Scientist: The target is a DUF2493 domain-containing protein, with this sequence: MRILITGSRFWSDRAAVETALRYVAAGLVPEAVTVVHGACPYGGADTIAGDIAARWGCAVDEHPADWDMFGKAAGPIRNQEMVDLGADVCLAFPETGSRGTWDCVRRAENAGIPVGVDYTAIPVPTNAVRLARDVATGNLVQIPWTPLQTNHT

The starting binder is a nanobody, numbered sequentially along its chain: QVQLVESGGRLVQTGGSLRLSCAASGDVGRINISGWFRQAPGKEREFVAAIMGKSDPTYYADSVAGRFTISRDNAKNTVALQMNSLKPEDTAIYYCAAIIIEYFGGPYRYWGQGTQVTVSS

Here is the predicted structure of the unmutated complex.
């Protein structure tokens, strides 16, 4: 299973990242899990997710942006590269002004990768999404986020 | 291993058009990113355009956006750069690049020899 991580370089809530990783990796041994992220040099969600994965014995597949080679296009190219390599799920941890996080989410959605977003650091948008498990298949699926529907399982 | 050969560089007038071509050979099925870069005299090499291997999104430097178009022909293993509305500032050696990305591996970058584009006033 490949889990694509995107999020703010300022993300500090480790417990939120750990809870999301446990949810999507439920029922898998650590050796069956790879965490994929953009290796942001300033820390944040990438560093937290990579550290958790390493401590659990999961593989970590890092894809840093090449700013020297691509300049302003480096972020979008790196995001598309990670999506093109493939992932089973994307977990997003945005903060206000996290345009790179939303760029990665859009590319993941366009590739048919189910996305779960943590909204604790931003206002919930009208087109918000969450992950759910399909009971019949056990597969992760992306569904519209609504607070009124989350209490019935 | 990938080998790249550029062609089509020449002298053109300001406002003119030019098409560059890049022929790829070797491990061409593994190329994840194809691109064009340029180097003017006394300057560092700069990004011009890129096209992804699987999903075909394109990316452009701000200085060429709307004037240049990158395209790929997978049957011929060629990548082209259509350059329109050329300016003296576009004068450079243009390099074709190919990038292979692997799981857990660093990027493998391959470069052509370059082709000279000169835009006269």
């Amino acid at each position: 299973m490949r889990i694509l991580i995107t999020g703010s370089r300022f993300w500090s809530d480790r417990a939120a990242v750990e809870t999301a990783l446990r949810y999507v990796a439920a029922g898998l041994v650590p050796e069956a899990v790879t965490v994929v992220h953009g290796a942001c040099p300033y820390g944040g969600a990438d560093t937290i997710a990579g550290d958790i994965a390493a401590r659990w014995g999961c593989a970590v597949d890092e894809h840093p942006a090449d700013w020297d080679m691509f300049g302003k296009a480096a972020g979008p190219i790196r995001n598309q590269e990670m999506v093109d390599l493939g992932a089973d799920v994307c977990l997003a941890f945005p903060e206000t002004g996290s345009r790179g996080t939303w760029d990665c989410v859009r590319r993941a959605e366009n590739a048919g990768i189910p996305v779960g977003v943590d909204y604790t650091a931003i206002p919930v948008p009208t087109n918000a999404v969450r992950l759910a498990r399909d009971v019949a298949t056990g597969n992760l699926v992306q569904i519209p986020w609504t607070p009124l529907q989350t209490n019935h399982t | 291993q990938v080998q790249l050969v550029e062609s089509g560089g020449r002298l053109v007038q300001t406002g003119g058009s030019l098409r560059l071509s890049c022929a790829a050979s070797g491990d061409v099925g593994r190329i994840n990113i194809s691109g064009w870069f340029r180097q003017a005299p006394g300057k560092e090499r700069e990004f011009v355009a890129a096209i992804m291997g699987k999903s075909d999104p394109t990316y452009y430097a701000d200085s060429v956006a709307g004037r240049f178009t990158i395209s790929r022909d997978n049957a011929k293993n060629t990548v082209a750069l259509q350059m329109n509305s050329l300016k003296p500032e576009d004068t450079a050696i243009y390099y074709c690049a190919a990038i292979i990305i692997e799981y857990f591996g660093g990027p493998y970058r391959y470069w052509g020899q370059g082709t000279q584009v000169t835009v006269s006033s």

Colleague: The structures and outcomes here are all computed predictions, with no binding measurements behind them.

Scientist: How does the Y103->K variant compare with the starting binder in affinity for the target?

Colleague: It is predicted to fall far short. Y103, in the binder's CDR3, rests against target R2 and L85 and hydrogen bonds to the L85 backbone. With lysine, the binder cannot be reliably placed on the target. Perhaps a slender, flexible side chain is a poor substitute for a flat group here. The starting binder remains the parent sequence.

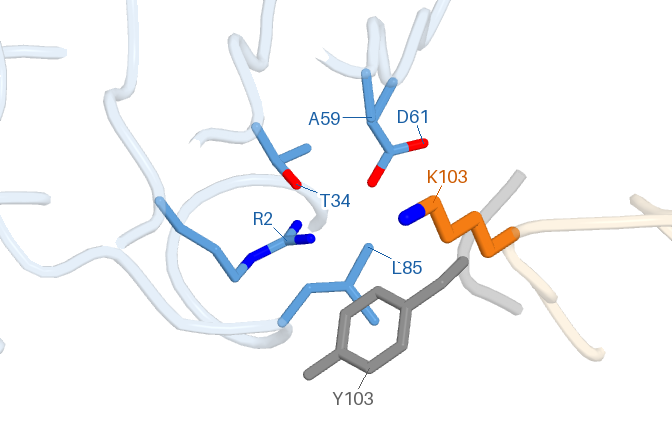
Y103->K is shown with target R2, T34, A59, D61 and L85, the old side chain in gray, the new one in orange and target residues in blue. In every panel, a dashed line is a polar contact in that particular model; the text goes by what most predictions agree on, which may be fewer bonds.

Scientist: Does D56->G strengthen binding?

Colleague: No, predicted binding gets much weaker, so D56 stays. This CDR2 residue has no consistent contact with the target, yet the variant has no convincing bound arrangement. The contacts don't explain that, though glycine might loosen the loop.

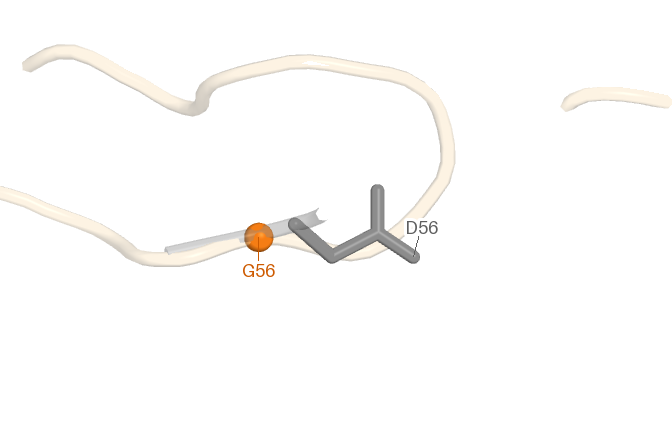
D56->G is shown with the variant laid onto the parent's pose and no target residue near enough to draw.

Scientist: Does G53->S hurt or help?

Colleague: It helps in the prediction, and S53 joins the parent sequence. Neither residue at this CDR2 position steadily touches the target. Serine allows fewer backbone shapes than glycine, so it may steady the loop carrying the binder's contact residues M52 and S55.

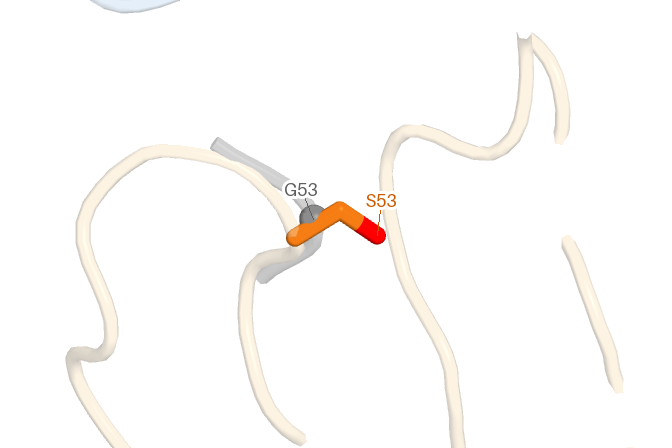
G53->S is shown with no target residue within drawing range.

Scientist: What happens to affinity when G105->S is introduced?

Colleague: Computed affinity holds steady, so the parent keeps G105. Neither glycine nor serine makes a lasting target contact from this CDR3 position, and the loop seems to accommodate either.

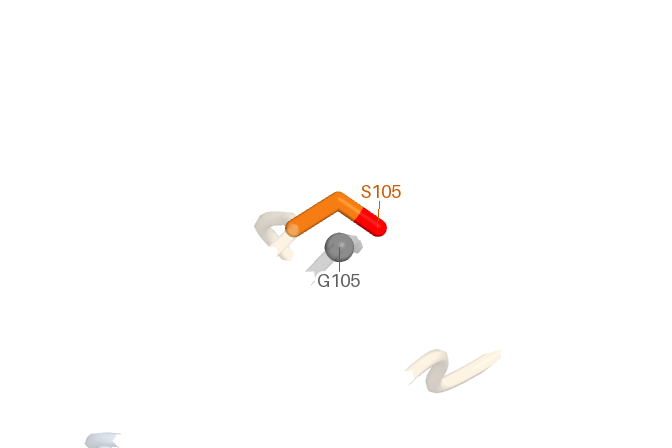
G105->S is shown with no target residue close enough to include.

Scientist: Is binding preserved in the S55->V variant?

Colleague: No, it is predicted to be greatly reduced. S55 in CDR2 hydrogen bonds to Q80 and D84 on a target helix. Valine has no hydroxyl to offer these polar side chains and finds no regular contact in their place, which probably accounts for the loss. S55 stays.

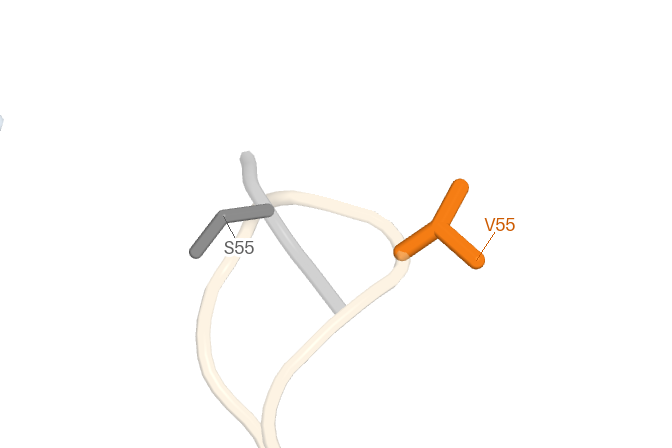
S55->V is shown with the old binder laid onto the new pose and no target residue near enough to draw.

Scientist: What happens if we go with S55->Y?

Colleague: Modelled binding gets much weaker, and the parent keeps serine. The hydrogen bonds to target Q80 and D84 disappear, and tyrosine forms no stable contact. It does have a hydroxyl, but at the far end of a large ring, which suggests that the group's placement matters as much as its presence.

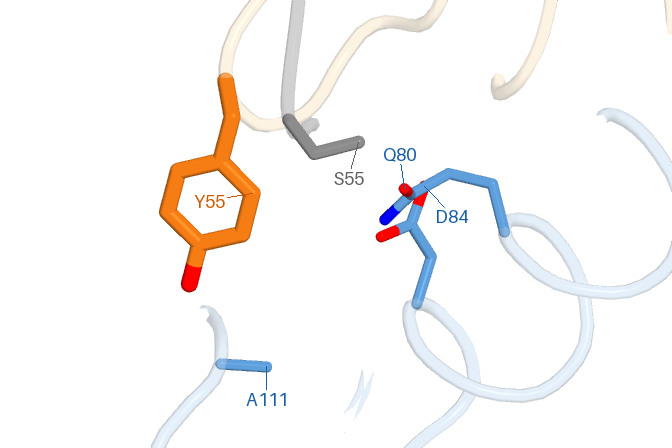
S55->Y is shown with target Q80, D84 and A111.

Scientist: How does Y103->R compare with the parent sequence?

Colleague: It is predicted to outperform the parent and is carried forward alongside S53. Arginine keeps the hydrogen bond to the target's L85 backbone and still lies against target R2, though tyrosine's packing with L85 is absent in this variant. The gain comes despite two positive charges sitting close together, so charge alone is unlikely to explain the lysine result. Arginine's flat guanidinium group can stack and donate hydrogen bonds, which may let it fill tyrosine's role where lysine cannot.

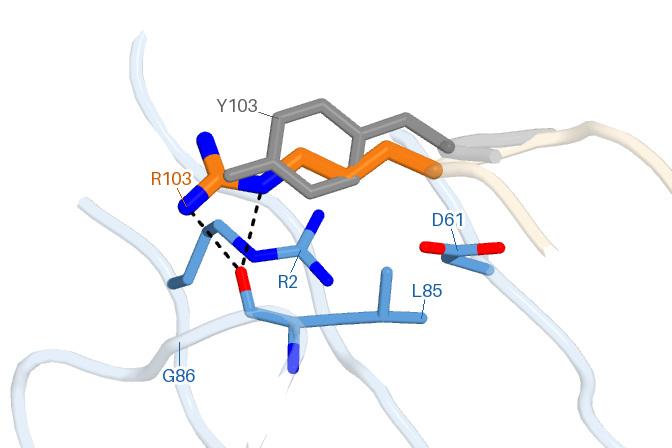
Y103->R is shown with target R2, D61, L85 and G86.

Scientist: Does A97->Q strengthen binding?

Colleague: No, binding is expected to weaken sharply, so A97 stays. The alanine, at the base of CDR3, has no steady partner on the target. Glutamine just grazes target M69 and F70, while binder I99 loses its contact with M69 and binder F104 loses target V60. A longer, polar side chain may disturb the fit around this hydrophobic patch.

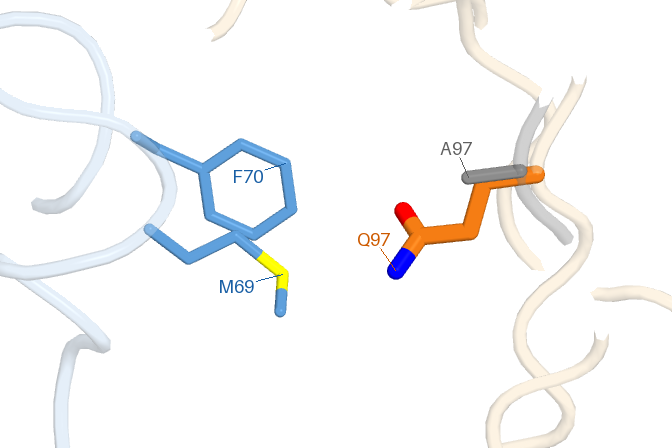
A97->Q is shown with target M69 and F70.

Scientist: Tell me whether R109->S hurts or helps.

Colleague: Neither, by the prediction, and the parent keeps R109. This CDR3 arginine forms a salt bridge with target D66 and leans on M69. Serine gives up the bridge and only brushes M69, so those interactions seem to add little overall, perhaps because water competes well for the charges.

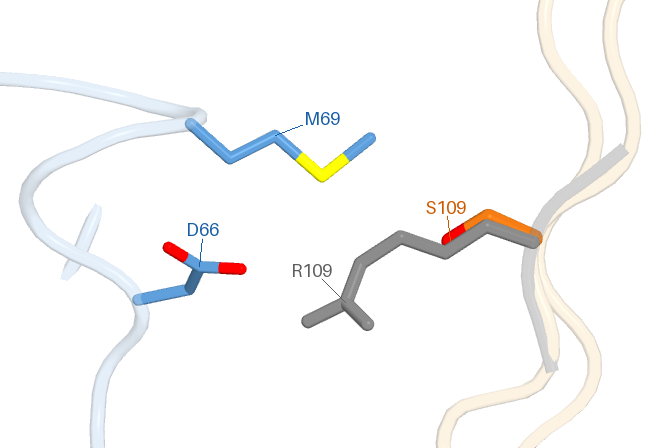
R109->S is shown with target D66 and M69.

Scientist: What does E102->L do to affinity?

Colleague: Predicted affinity holds about level, so the replacement is not kept. Glutamate and leucine both make only glancing contact with target H63 and L85. This CDR3 side chain is probably too peripheral for a switch from charged to hydrophobic to matter.

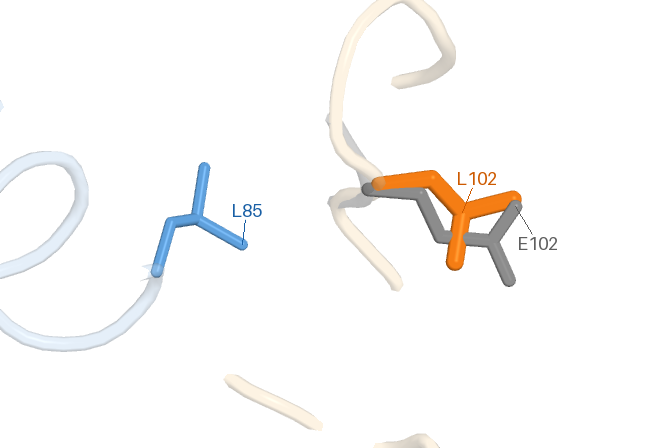
E102->L is shown with target L85.

Scientist: Is binding preserved with N32->S?

Colleague: Preserved and improved, according to the prediction. S32 joins S53 and R103 in the parent sequence. Neither asparagine nor serine at this CDR1 position engages the target consistently, so the contacts leave the gain unexplained.

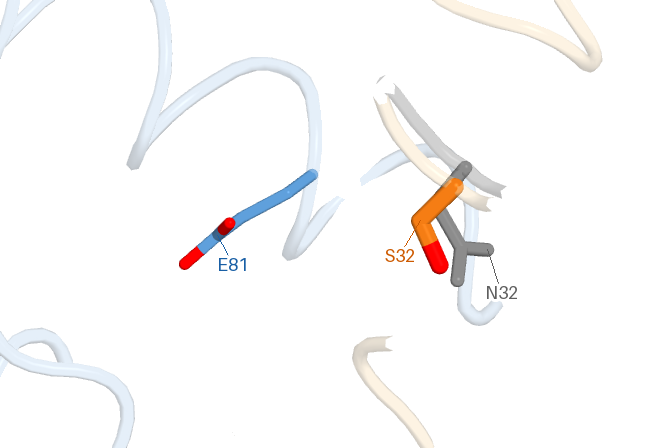
N32->S is shown with target E81.

Scientist: What happens to binding with I101->V?

Colleague: It is roughly unchanged in the model, and I101 stays. Both side chains sit against target E81 from CDR3. Valine is a carbon smaller but similarly branched, which appears sufficient for that contact.

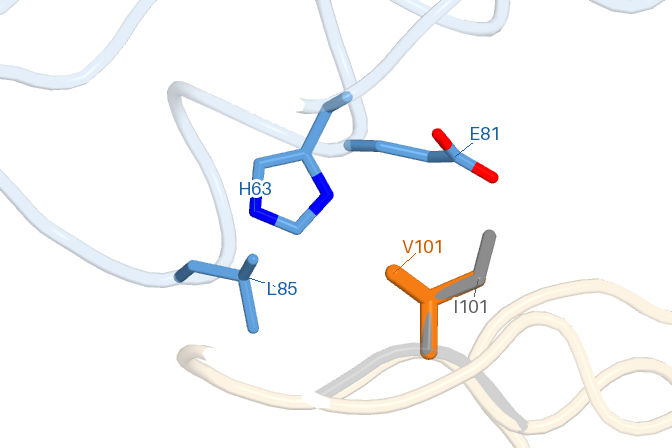
I101->V is shown with target H63, E81 and L85.

Scientist: How does the M52->S variant measure up to the parent sequence?

Colleague: It matches the parent closely in predicted affinity, so M52 is retained. The CDR2 methionine lies along target Q80 and E81, whereas serine hydrogen bonds to E81. Binder I33 also gains contact with target I77, while binder Y59 loses its contact with A73 and its hydrogen bond to R107 on the target. These gains and losses may roughly cancel.

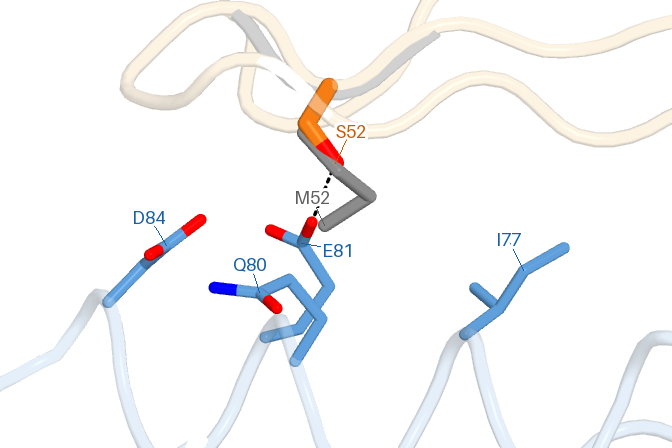
M52->S is shown with target I77, Q80, E81 and D84.

Scientist: Does R109->K strengthen binding?

Colleague: No, computed binding stays about the same, and the parent is unchanged. Lysine preserves the salt bridge to target D66 and the contact with M69, although binder Y59 loses touch with target A73. Together with the serine variant, this suggests that position 109 is tolerant.

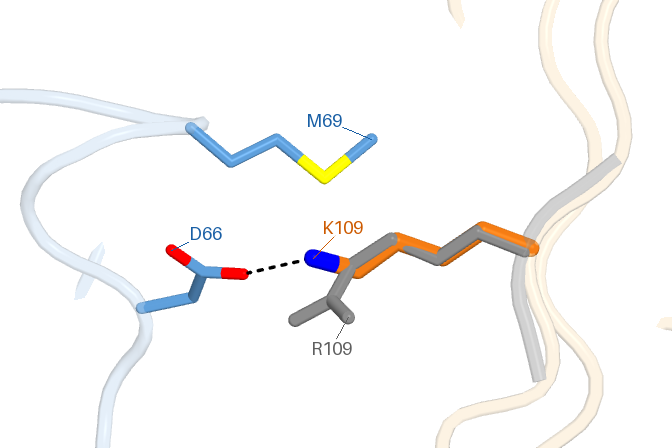
R109->K is shown with target D66 and M69.

Scientist: Does S55->R hurt or help?

Colleague: It hurts predicted binding, so S55 stays. In the current parent, serine hydrogen bonds to target D84. Arginine could in principle pair with that aspartate, but it settles against target A111 instead. Like tyrosine, it may simply be too long to put its polar group where serine does.

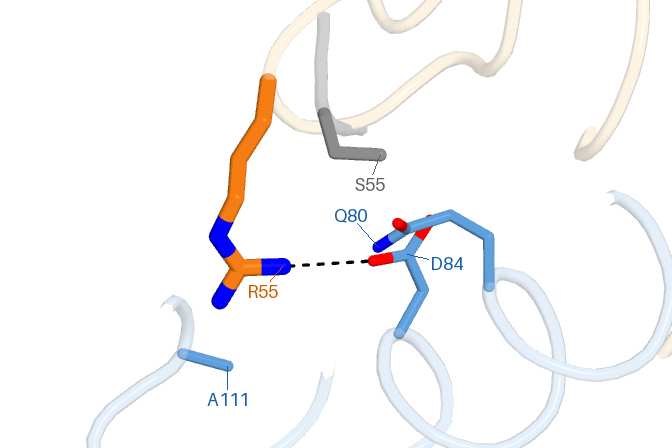
S55->R is shown with target Q80, D84 and A111.

Scientist: What happens to affinity when R103->Y is introduced?

Colleague: Predicted affinity falls, and R103 is kept. In this background, both residues nestle against target R2 and L85 and hydrogen bond to the L85 backbone. The reversal supports the earlier preference for arginine, but such similar contacts don't reveal its cause.

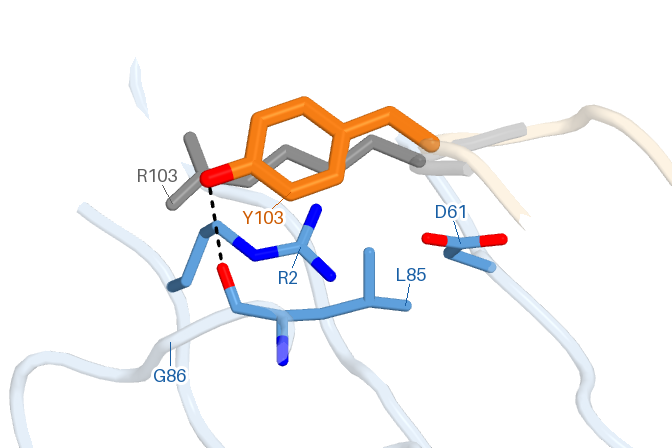
R103->Y is shown with target R2, D61, L85 and G86.

Scientist: Is binding preserved in the Y59->L variant?

Colleague: No, it drops steeply in the prediction, so Y59 stays. This CDR2 tyrosine covers A73, P76 and I77 on a target helix and hydrogen bonds to target R107. Leucine keeps the hydrophobic contacts but cannot make that bond, and binder F104 also loses target V60. The hydroxyl may contribute, but M52->S loses the same bond with little net effect, so the ring's size and shape may matter too.

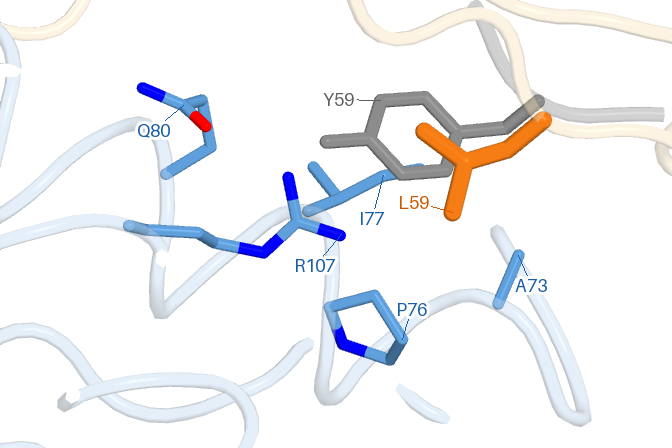
Y59->L is shown with target A73, P76, I77, Q80 and R107.

Scientist: Which design comes out best overall?

Colleague: The one carrying N32->S + G53->S + Y103->R, which is predicted to bind far better than the starting nanobody. Its sequence is: QVQLVESGGRLVQTGGSLRLSCAASGDVGRISISGWFRQAPGKEREFVAAIMSKSDPTYYADSVAGRFTISRDNAKNTVALQMNSLKPEDTAIYYCAAIIIERFGGPYRYWGQGTQVTVSS

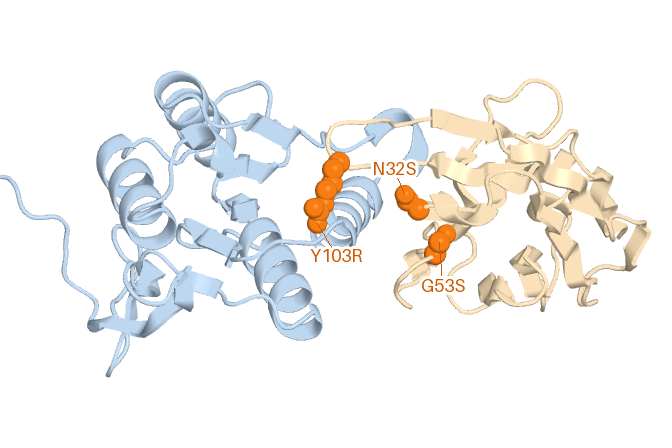
The whole final complex is shown with the target in pale blue, the binder in pale orange and the side chains that differ from the start as orange spheres.

Scientist: So what does this target want from a binder?

Colleague: The predictions favor a small hydrogen bonding side chain, serine, at binder position 55, facing target D84. They favor tyrosine at 59, spanning target A73, P76 and I77 and reaching R107. At 103 they prefer arginine, then tyrosine, both able to lay a flat group beside target R2 and bond to the L85 backbone. Serines at 32 and 53 are also favored, apparently through indirect effects.

The modelled interface also surrounds target M69 and F70 with the binder's hydrophobic F37, F47, I99 and W111. Binder F104 lies on the target's strand residues T34, A59, V60 and D61, and binder D62 pairs with target K72. None of these binder residues is varied here, so their importance is inferred from contacts alone. Binder positions 52, 101, 102, 105 and 109 accept the replacements tried, without a clear gain.

The predictions argue against hydrophobic or long side chains at 55, leucine at 59 and lysine at 103. They also disfavor glycine at 56 and glutamine at 97, so a residue without a target contact is not necessarily free to change.